# Point mutants of a minibinder against DsrH

The target is the bacterial intracellular sulfur oxidation protein DsrH.

Target sequence: MLHTINKSSFERNSLKSCLNTIDDTSVVLLIEDGVISAAKNTNAPMIADLAAQGRVYALQGDVEARGISSKLADNIKLVDYAGFVDLVVEHGTAVSWV

Starting binder sequence: SGYPKKILERALEDLQALDILIRHIRNHVLRYGDTLSKEKLREFLEMMRAVMELFGKEPEKFREQLEIANEVIEILKRKLAQ

This is the structural model for those sequences.
Amino acid sequence: MLHTINKSSFERNSLKSCLNTIDDTSVVLLIEDGVISAAKNTNAPMIADLAAQGRVYALQGDVEARGISSKLADNIKLVDYAGFVDLVVEHGTAVSWV
Amino acid sequence: SGYPKKILERALEDLQALDILIRHIRNHVLRYGDTLSKEKLREFLEMMRAVMELFGKEPEKFREQLEIANEVIEILKRKLAQ
């Protein structure tokens, strides 16, 4: 399952709720304001364990638009729109957390 | 270009993927359209036109996606004209 998070952990509990329910085969894609949670010196520790497993992605266009490319936490995987589609197809189901 | 069609061909296997992609592009253009380069605006326009070409053959099946794509095309045309 692919979980998409579009709000930062400063705005919503969506990321925390997602992490509490996520199974071992699922991955997280940070989009829109959700990419802010992957910046160093924010709530990146919340996702650090999942990211170390290679299970946290961020949409490149959203990272660039918010000017955080140089601030991304370790082990965050960047994807473009083709990679976004591949994740949705690979994981068979997408869940949007708002 | 092969990039937009290649993405959309993969999305044909999963309507959910197509819907998420189109809605995300609309939100991104609405929020950041005035700061996007003309090159990125043209890339989005090409992608939305490919949606119209590929899925417009079955307009009743893809009606909502085609309506969103049309909305985004009009927004992109206005921003490119600035």

All structures and binding effects described here are computed predictions, not measurements.

## L21->I

Binder L21, in helix 2, rests against target Y81 and V85. For the L21->I mutant, we expect binding on par with that of the parent sequence (the best design so far, here the starting one), so leucine stays. I21 keeps target Y81 and trades V85 for F84, which suggests that a similarly sized aliphatic side chain finds equivalent packing.

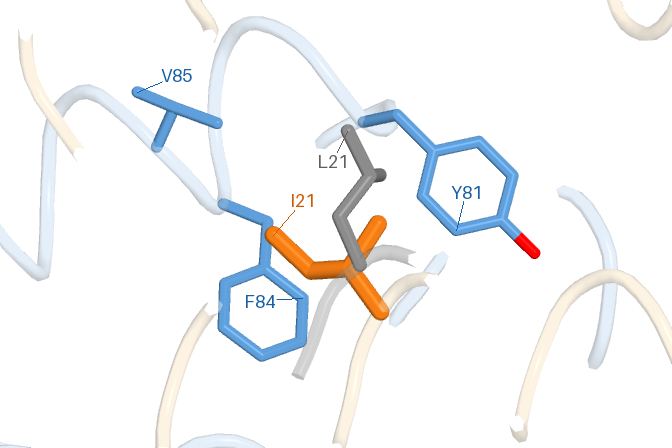
L21->I with target Y81, F84 and V85; the old side chain is gray, the new one orange and target residues blue. Here and below, any dashes link polar atoms that lie close in one sampled model; the text goes by what most predictions agree on, which may be fewer bonds.

## Y32->D

Binder Y32, in helix 2, lies against target A65 and R66. Following Y32->D, predicted affinity decreases relative to the parent sequence, and the mutation is dropped. D32 cannot be placed with confidence, so any explanation is tentative, but a short carboxylate may be unable to replace the ring's packing.

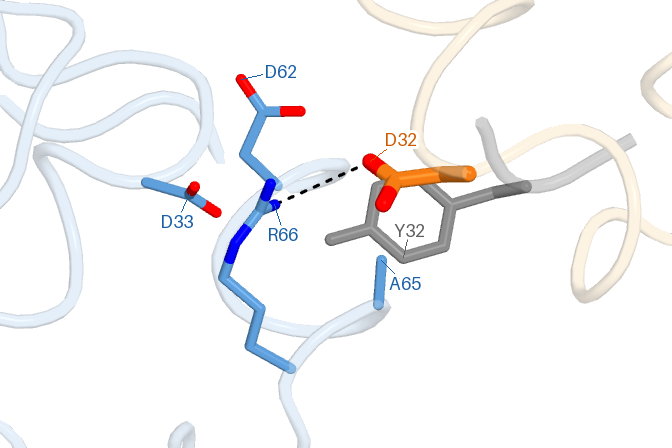
Y32->D with target D33, D62, A65 and R66.

## H24->K

Binder H24, in helix 2, sits among target I31, E32, L59 and Y81 and hydrogen-bonds to D62 and Y81. Carrying H24->K, the modelled complex appears far less stable than with the parent sequence, so histidine remains. The position of K24 is uncertain. A long, charged side chain may fail to reproduce the hydrogen-bond geometry and be costly to bury in this partly nonpolar site.

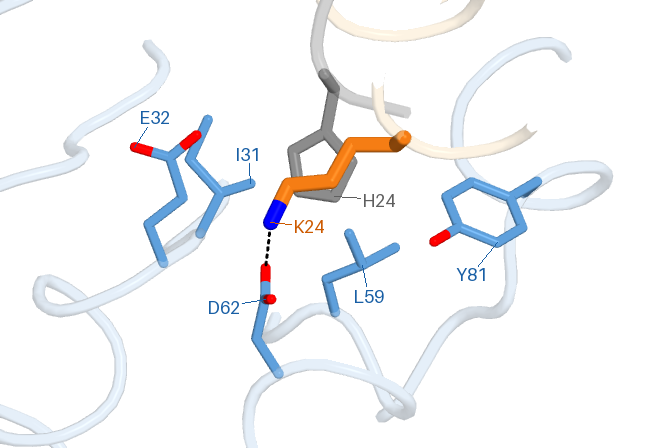
H24->K with target I31, E32, L59, D62 and Y81.

## I20->M

In helix 2, binder I20 contacts target F84. The mutation I20->M is predicted to improve binding greatly, and it enters the parent sequence. M20 retains target F84 and also reaches V88 and A94. Its longer, unbranched side chain probably fills hydrophobic space that isoleucine leaves open.

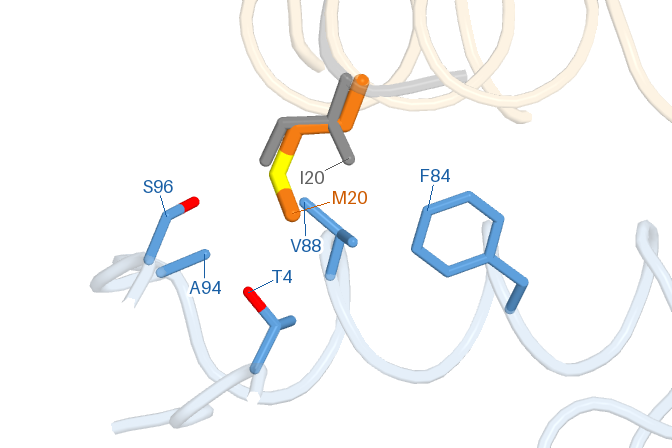
I20->M with target T4, F84, V88, A94 and S96.

## A17->L

Binder A17, in helix 2, sets its methyl group against target V88. For the A17->L mutant, we expect weaker binding than for the parent sequence, and alanine is kept. L17 touches target V85 and V88, but binder Q16, M20 and L21 lose their packing against target A94, V88 and V85, respectively. The added bulk may prop neighboring residues away from the surface.

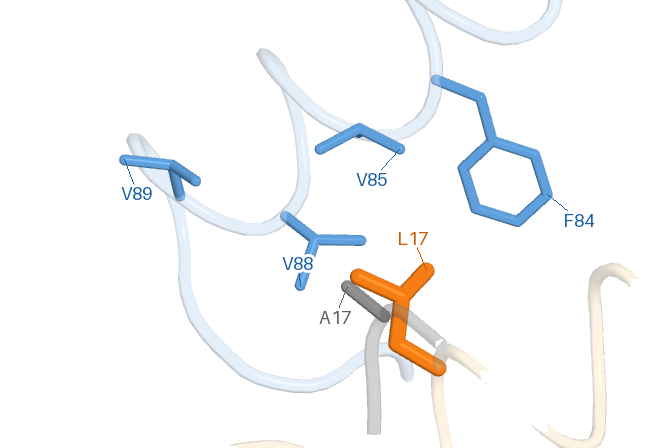
A17->L with target F84, V85, V88 and V89.

## R31->A

Binder R31, in helix 2, forms a salt bridge with target D33 while lying near the positive charge of target R66. After R31->A, computed affinity falls below that of the parent sequence, which keeps its arginine. A31 makes no persistent contact with the target. The salt bridge is apparently worth more than relief from the nearby repulsion.

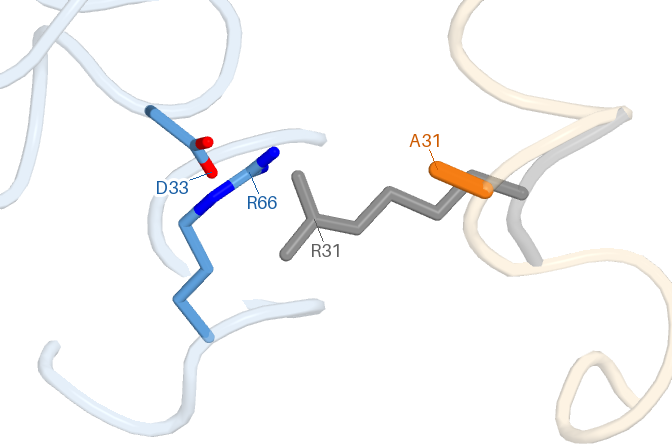
R31->A with target D33 and R66.

## H28->Y

In the current parent sequence, H28 of binder helix 2 only grazes target G61, D62, A65 and Y81. With H28->Y, the modelled complex appears about as stable as before, and the mutation is not adopted. Y28 lies against target G61 and A65 and hydrogen-bonds to the G61 backbone. These closer contacts bring no evident benefit, perhaps because they only repay the cost of displacing water.

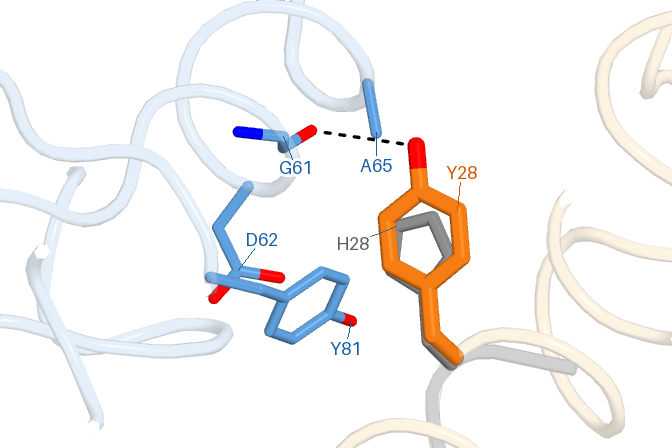
H28->Y with target G61, D62, A65 and Y81.

## L21->Y

Consider L21->Y, which replaces the binder leucine facing target Y81 and V85. It is predicted to worsen binding greatly, and the parent sequence is unchanged. Y21 contacts target Y81 and F84, and binder A11, M20 and M47 gain contacts with target V88, T4 and Y81, respectively. In binder helix 1, however, Y3 loses its hydrogen bond to target D80, while I7 and R10 part from target A82 and V85. The ring seems too large to fit without shifting the binder.

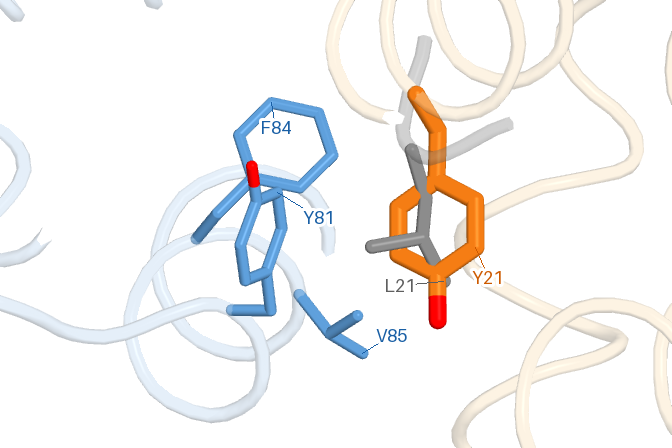
L21->Y with target Y81, F84 and V85.

## D14->N

Binder D14, in the loop between helices 1 and 2, touches target V89. For the D14->N mutant, we expect stronger binding than for the parent sequence, and the mutation is carried forward alongside M20. N14 hydrogen-bonds to the backbone of target G92, while binder M20 exchanges target V88 for T4. The gain may arise because an amide, unlike a carboxylate, can donate a hydrogen bond to a backbone carbonyl and is easier to desolvate.

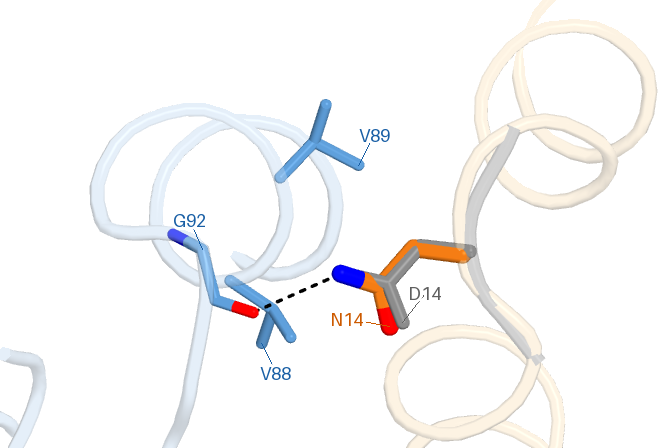
D14->N with target V88, V89 and G92.

## K6->R

Binder K6, in helix 1, has no lasting contact with the target. Following K6->R, predicted affinity stays near that of the parent sequence, and lysine is retained. R6 does not engage the target either, so exchanging one positive side chain for another presumably changes little.

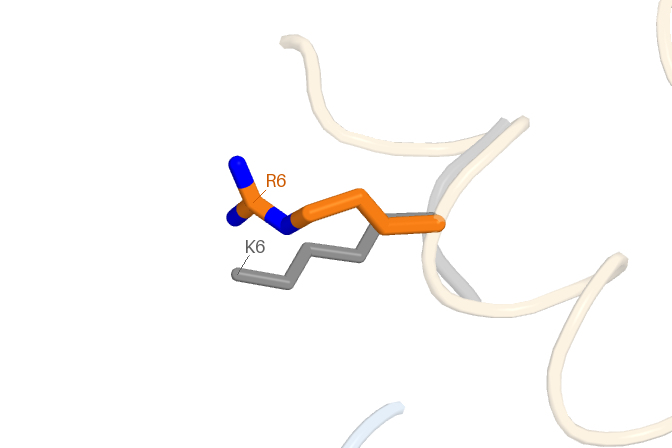
K6->R, with no target residue near enough to be drawn.

## L21->W

The mutation L21->W puts an indole in place of the binder leucine that meets target Y81 and V85. The resulting complex is modelled as far less stable than that of the parent sequence, and the mutation is discarded. W21 contacts target Y81, F84 and V85 and hydrogen-bonds to the Y81 backbone. Binder M47 gains target Y81, while binder H24 loses target I31. As with tyrosine, crowding probably outweighs the added contacts at a site that accepts leucine or isoleucine.

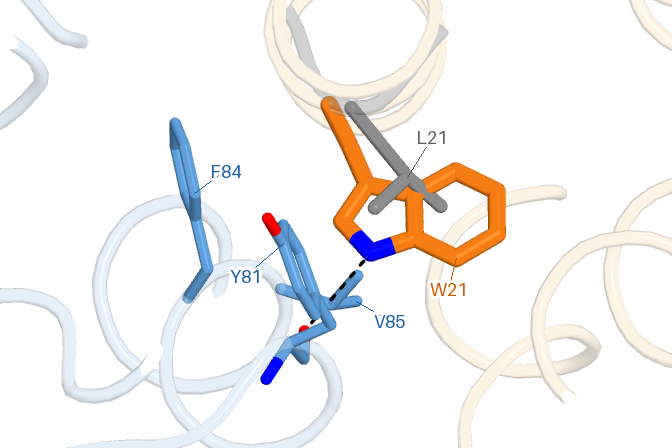
L21->W with target Y81, F84 and V85.

## A11->W

Binder A11, in helix 1, lightly brushes target V85. The mutation A11->W is predicted to weaken binding sharply, so the parent sequence keeps alanine. W11 presses on target V85, and binder N14 gains target V89. However, binder I7 loses target V85, and binder R10 loses both its contact with target V89 and a salt bridge to target E90. The indole likely acts as a wedge under helix 1.

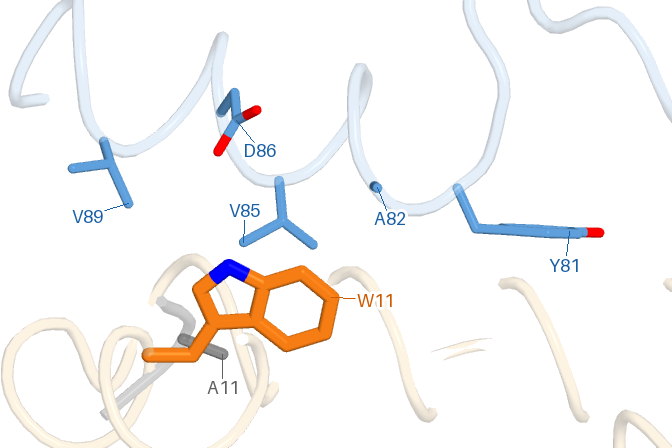
A11->W with target Y81, A82, V85, D86 and V89.

## Y32->R

In the current parent sequence, binder Y32 leans on target A65. For the Y32->R mutant, we expect much weaker binding, and tyrosine stays. R32 lies against target R66, bringing like charges together, and binder L21 loses target V85. Repulsion added to the loss of the ring could explain why arginine carries a larger penalty than aspartate.

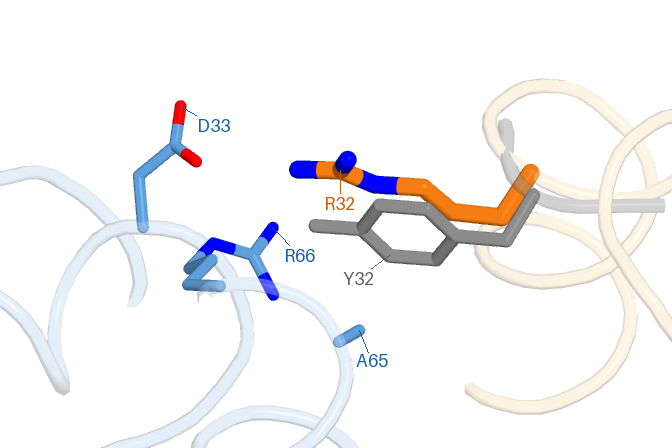
Y32->R with target D33, A65 and R66.

## A17->L in the N14 background

Binder A17 still contacts target V88 now that the parent sequence carries N14. Following A17->L in this background, predicted affinity drops steeply, and the mutation is again rejected. L17 touches target V85 and V88, and binder L21 gains target F84. Lost are the salt bridge from binder R10 to target E90, the hydrogen bond from binder N14 to target G92, and the packing of binder Q16 on target A94. Leucine again seems to push its neighbors away, and forfeiting the loop hydrogen bond may account for the greater cost.

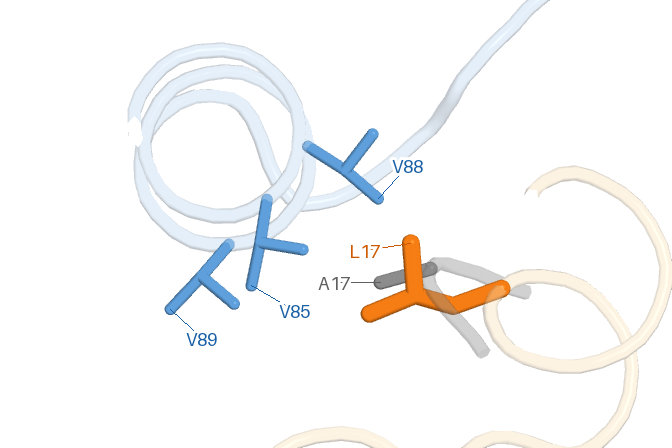
A17->L with target V85, V88 and V89.

## L8->V

Binder L8, in helix 1, makes no sustained contact with the target. Carrying L8->V, the modelled complex appears more stable than with the parent sequence, and V8 joins N14 and M20. V8 has no steady partner on the target either, although binder I7 gains a contact with target Y81. The smaller side chain may let helix 1 settle differently, but the contacts do not establish a cause.

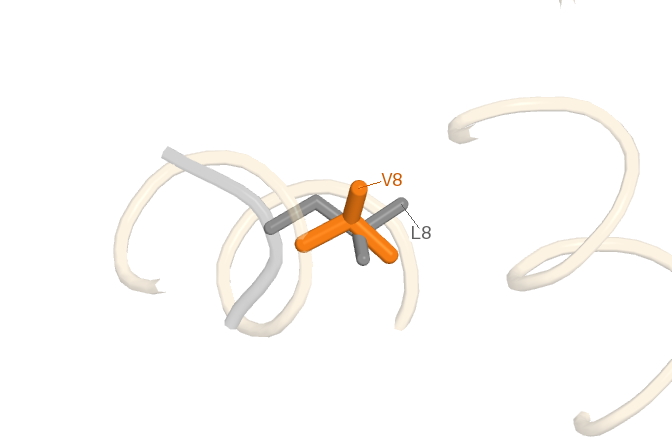
L8->V, with no target residue near enough to be drawn.

## H24->N

Consider H24->N, at the binder histidine that touches target I31, E32, L59 and Y81 and hydrogen-bonds to D62 and Y81. It is predicted to leave binding about the same, and the parent sequence retains histidine. N24 gives up the packing but preserves the hydrogen bonds. Binder Q16 and N27 gain packing on target T93 and E32, while binder Y3 and R10 lose target A82 and V89. Set beside the lysine mutant, this suggests that a compact hydrogen-bonding group matters more here than the ring itself.

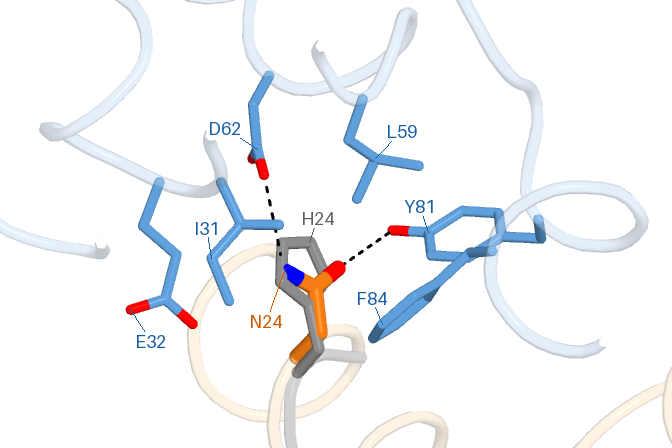
H24->N with target I31, E32, L59, D62, Y81 and F84.

## Y32->F

Binder Y32 now contacts both A65 and R66 of the target. For the Y32->F mutant, we expect binding comparable to that of the parent sequence, which is left as it is. F32 meets the same target residues. The hydroxyl therefore seems dispensable, and the aspartate and arginine mutants point to the uncharged ring as the useful feature.

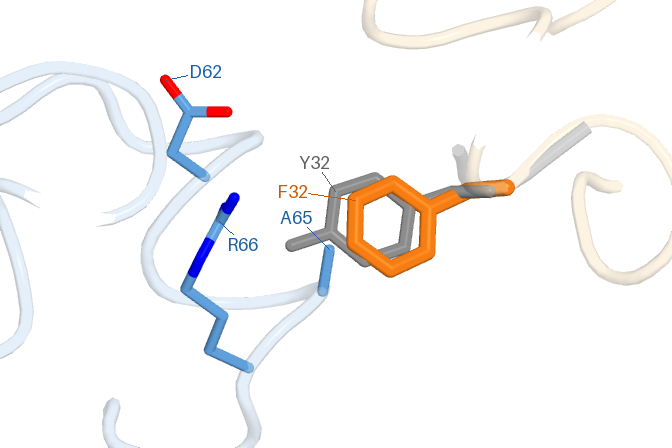
Y32->F with target D62, A65 and R66.

## I7->R

Binder I7, in helix 1, nestles against target Y81 and A82. After I7->R, computed affinity falls far below that of the parent sequence, so isoleucine is kept. R7 retains target A82 and forms a salt bridge with D86, but leaves Y81. Binder Y3 gains target Y81 yet loses its hydrogen bond to target D80, binder R10 loses target V85, and binder Y32 gains a hydrogen bond to target R66. The new polar interactions apparently cannot compensate for the disturbed packing of helix 1.

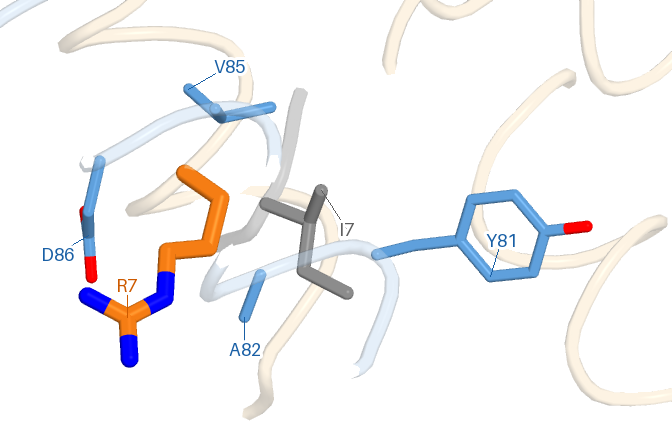
I7->R with target Y81, A82, V85 and D86.

## The design combining L8->V, D14->N and I20->M

The best design of the series carries L8->V, D14->N and I20->M. It is predicted to bind far more strongly than the starting sequence, and its interface is modelled with confidence.

Final binder sequence: SGYPKKIVERALENLQALDMLIRHIRNHVLRYGDTLSKEKLREFLEMMRAVMELFGKEPEKFREQLEIANEVIEILKRKLAQ

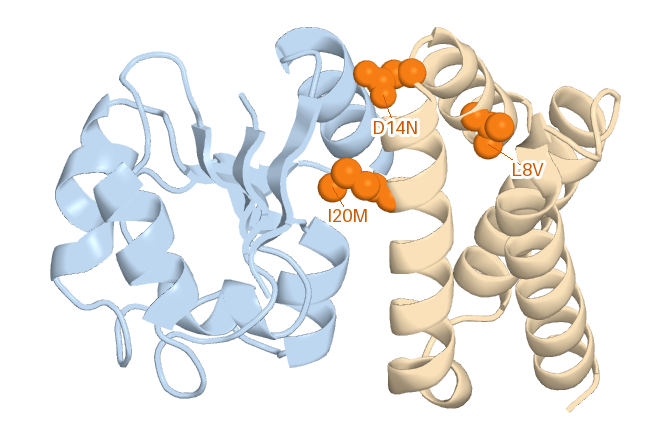
The whole final complex, with the target in pale blue, the binder in pale orange and side chains that differ from the start as orange spheres.

## What the predictions favor against DsrH

The predictions favor closely fitted hydrophobic side chains over the target helix bearing Y81, A82, F84, V85 and V88. On the binder, this means isoleucine at 7, methionine at 20 and leucine or isoleucine at 21, with I25 and F44 also covering target Y81. Binder positions 11 and 17 are best left small, and valine is preferred to leucine at 8, probably through an indirect effect.

Around this patch, the favored polar groups have specific partners. Binder N14 meets the backbone of target G92, histidine or asparagine at binder position 24 hydrogen-bonds to target D62 and Y81, and binder R31 pairs with target D33. Tyrosine or phenylalanine at binder position 32 covers target A65 and R66. Binder Y3, R10, Q16 and N27 add polar contacts to target D80, D86, A94 and E32, respectively, although no mutant tests them directly.

The predictions disfavor added bulk at binder positions 11 and 17, large aromatic rings at 21, removal of the salt bridge at 31, and the charged replacements tried at 7, 24 and 32. A larger side chain that gains contacts of its own while displacing its neighbors is generally predicted to weaken binding.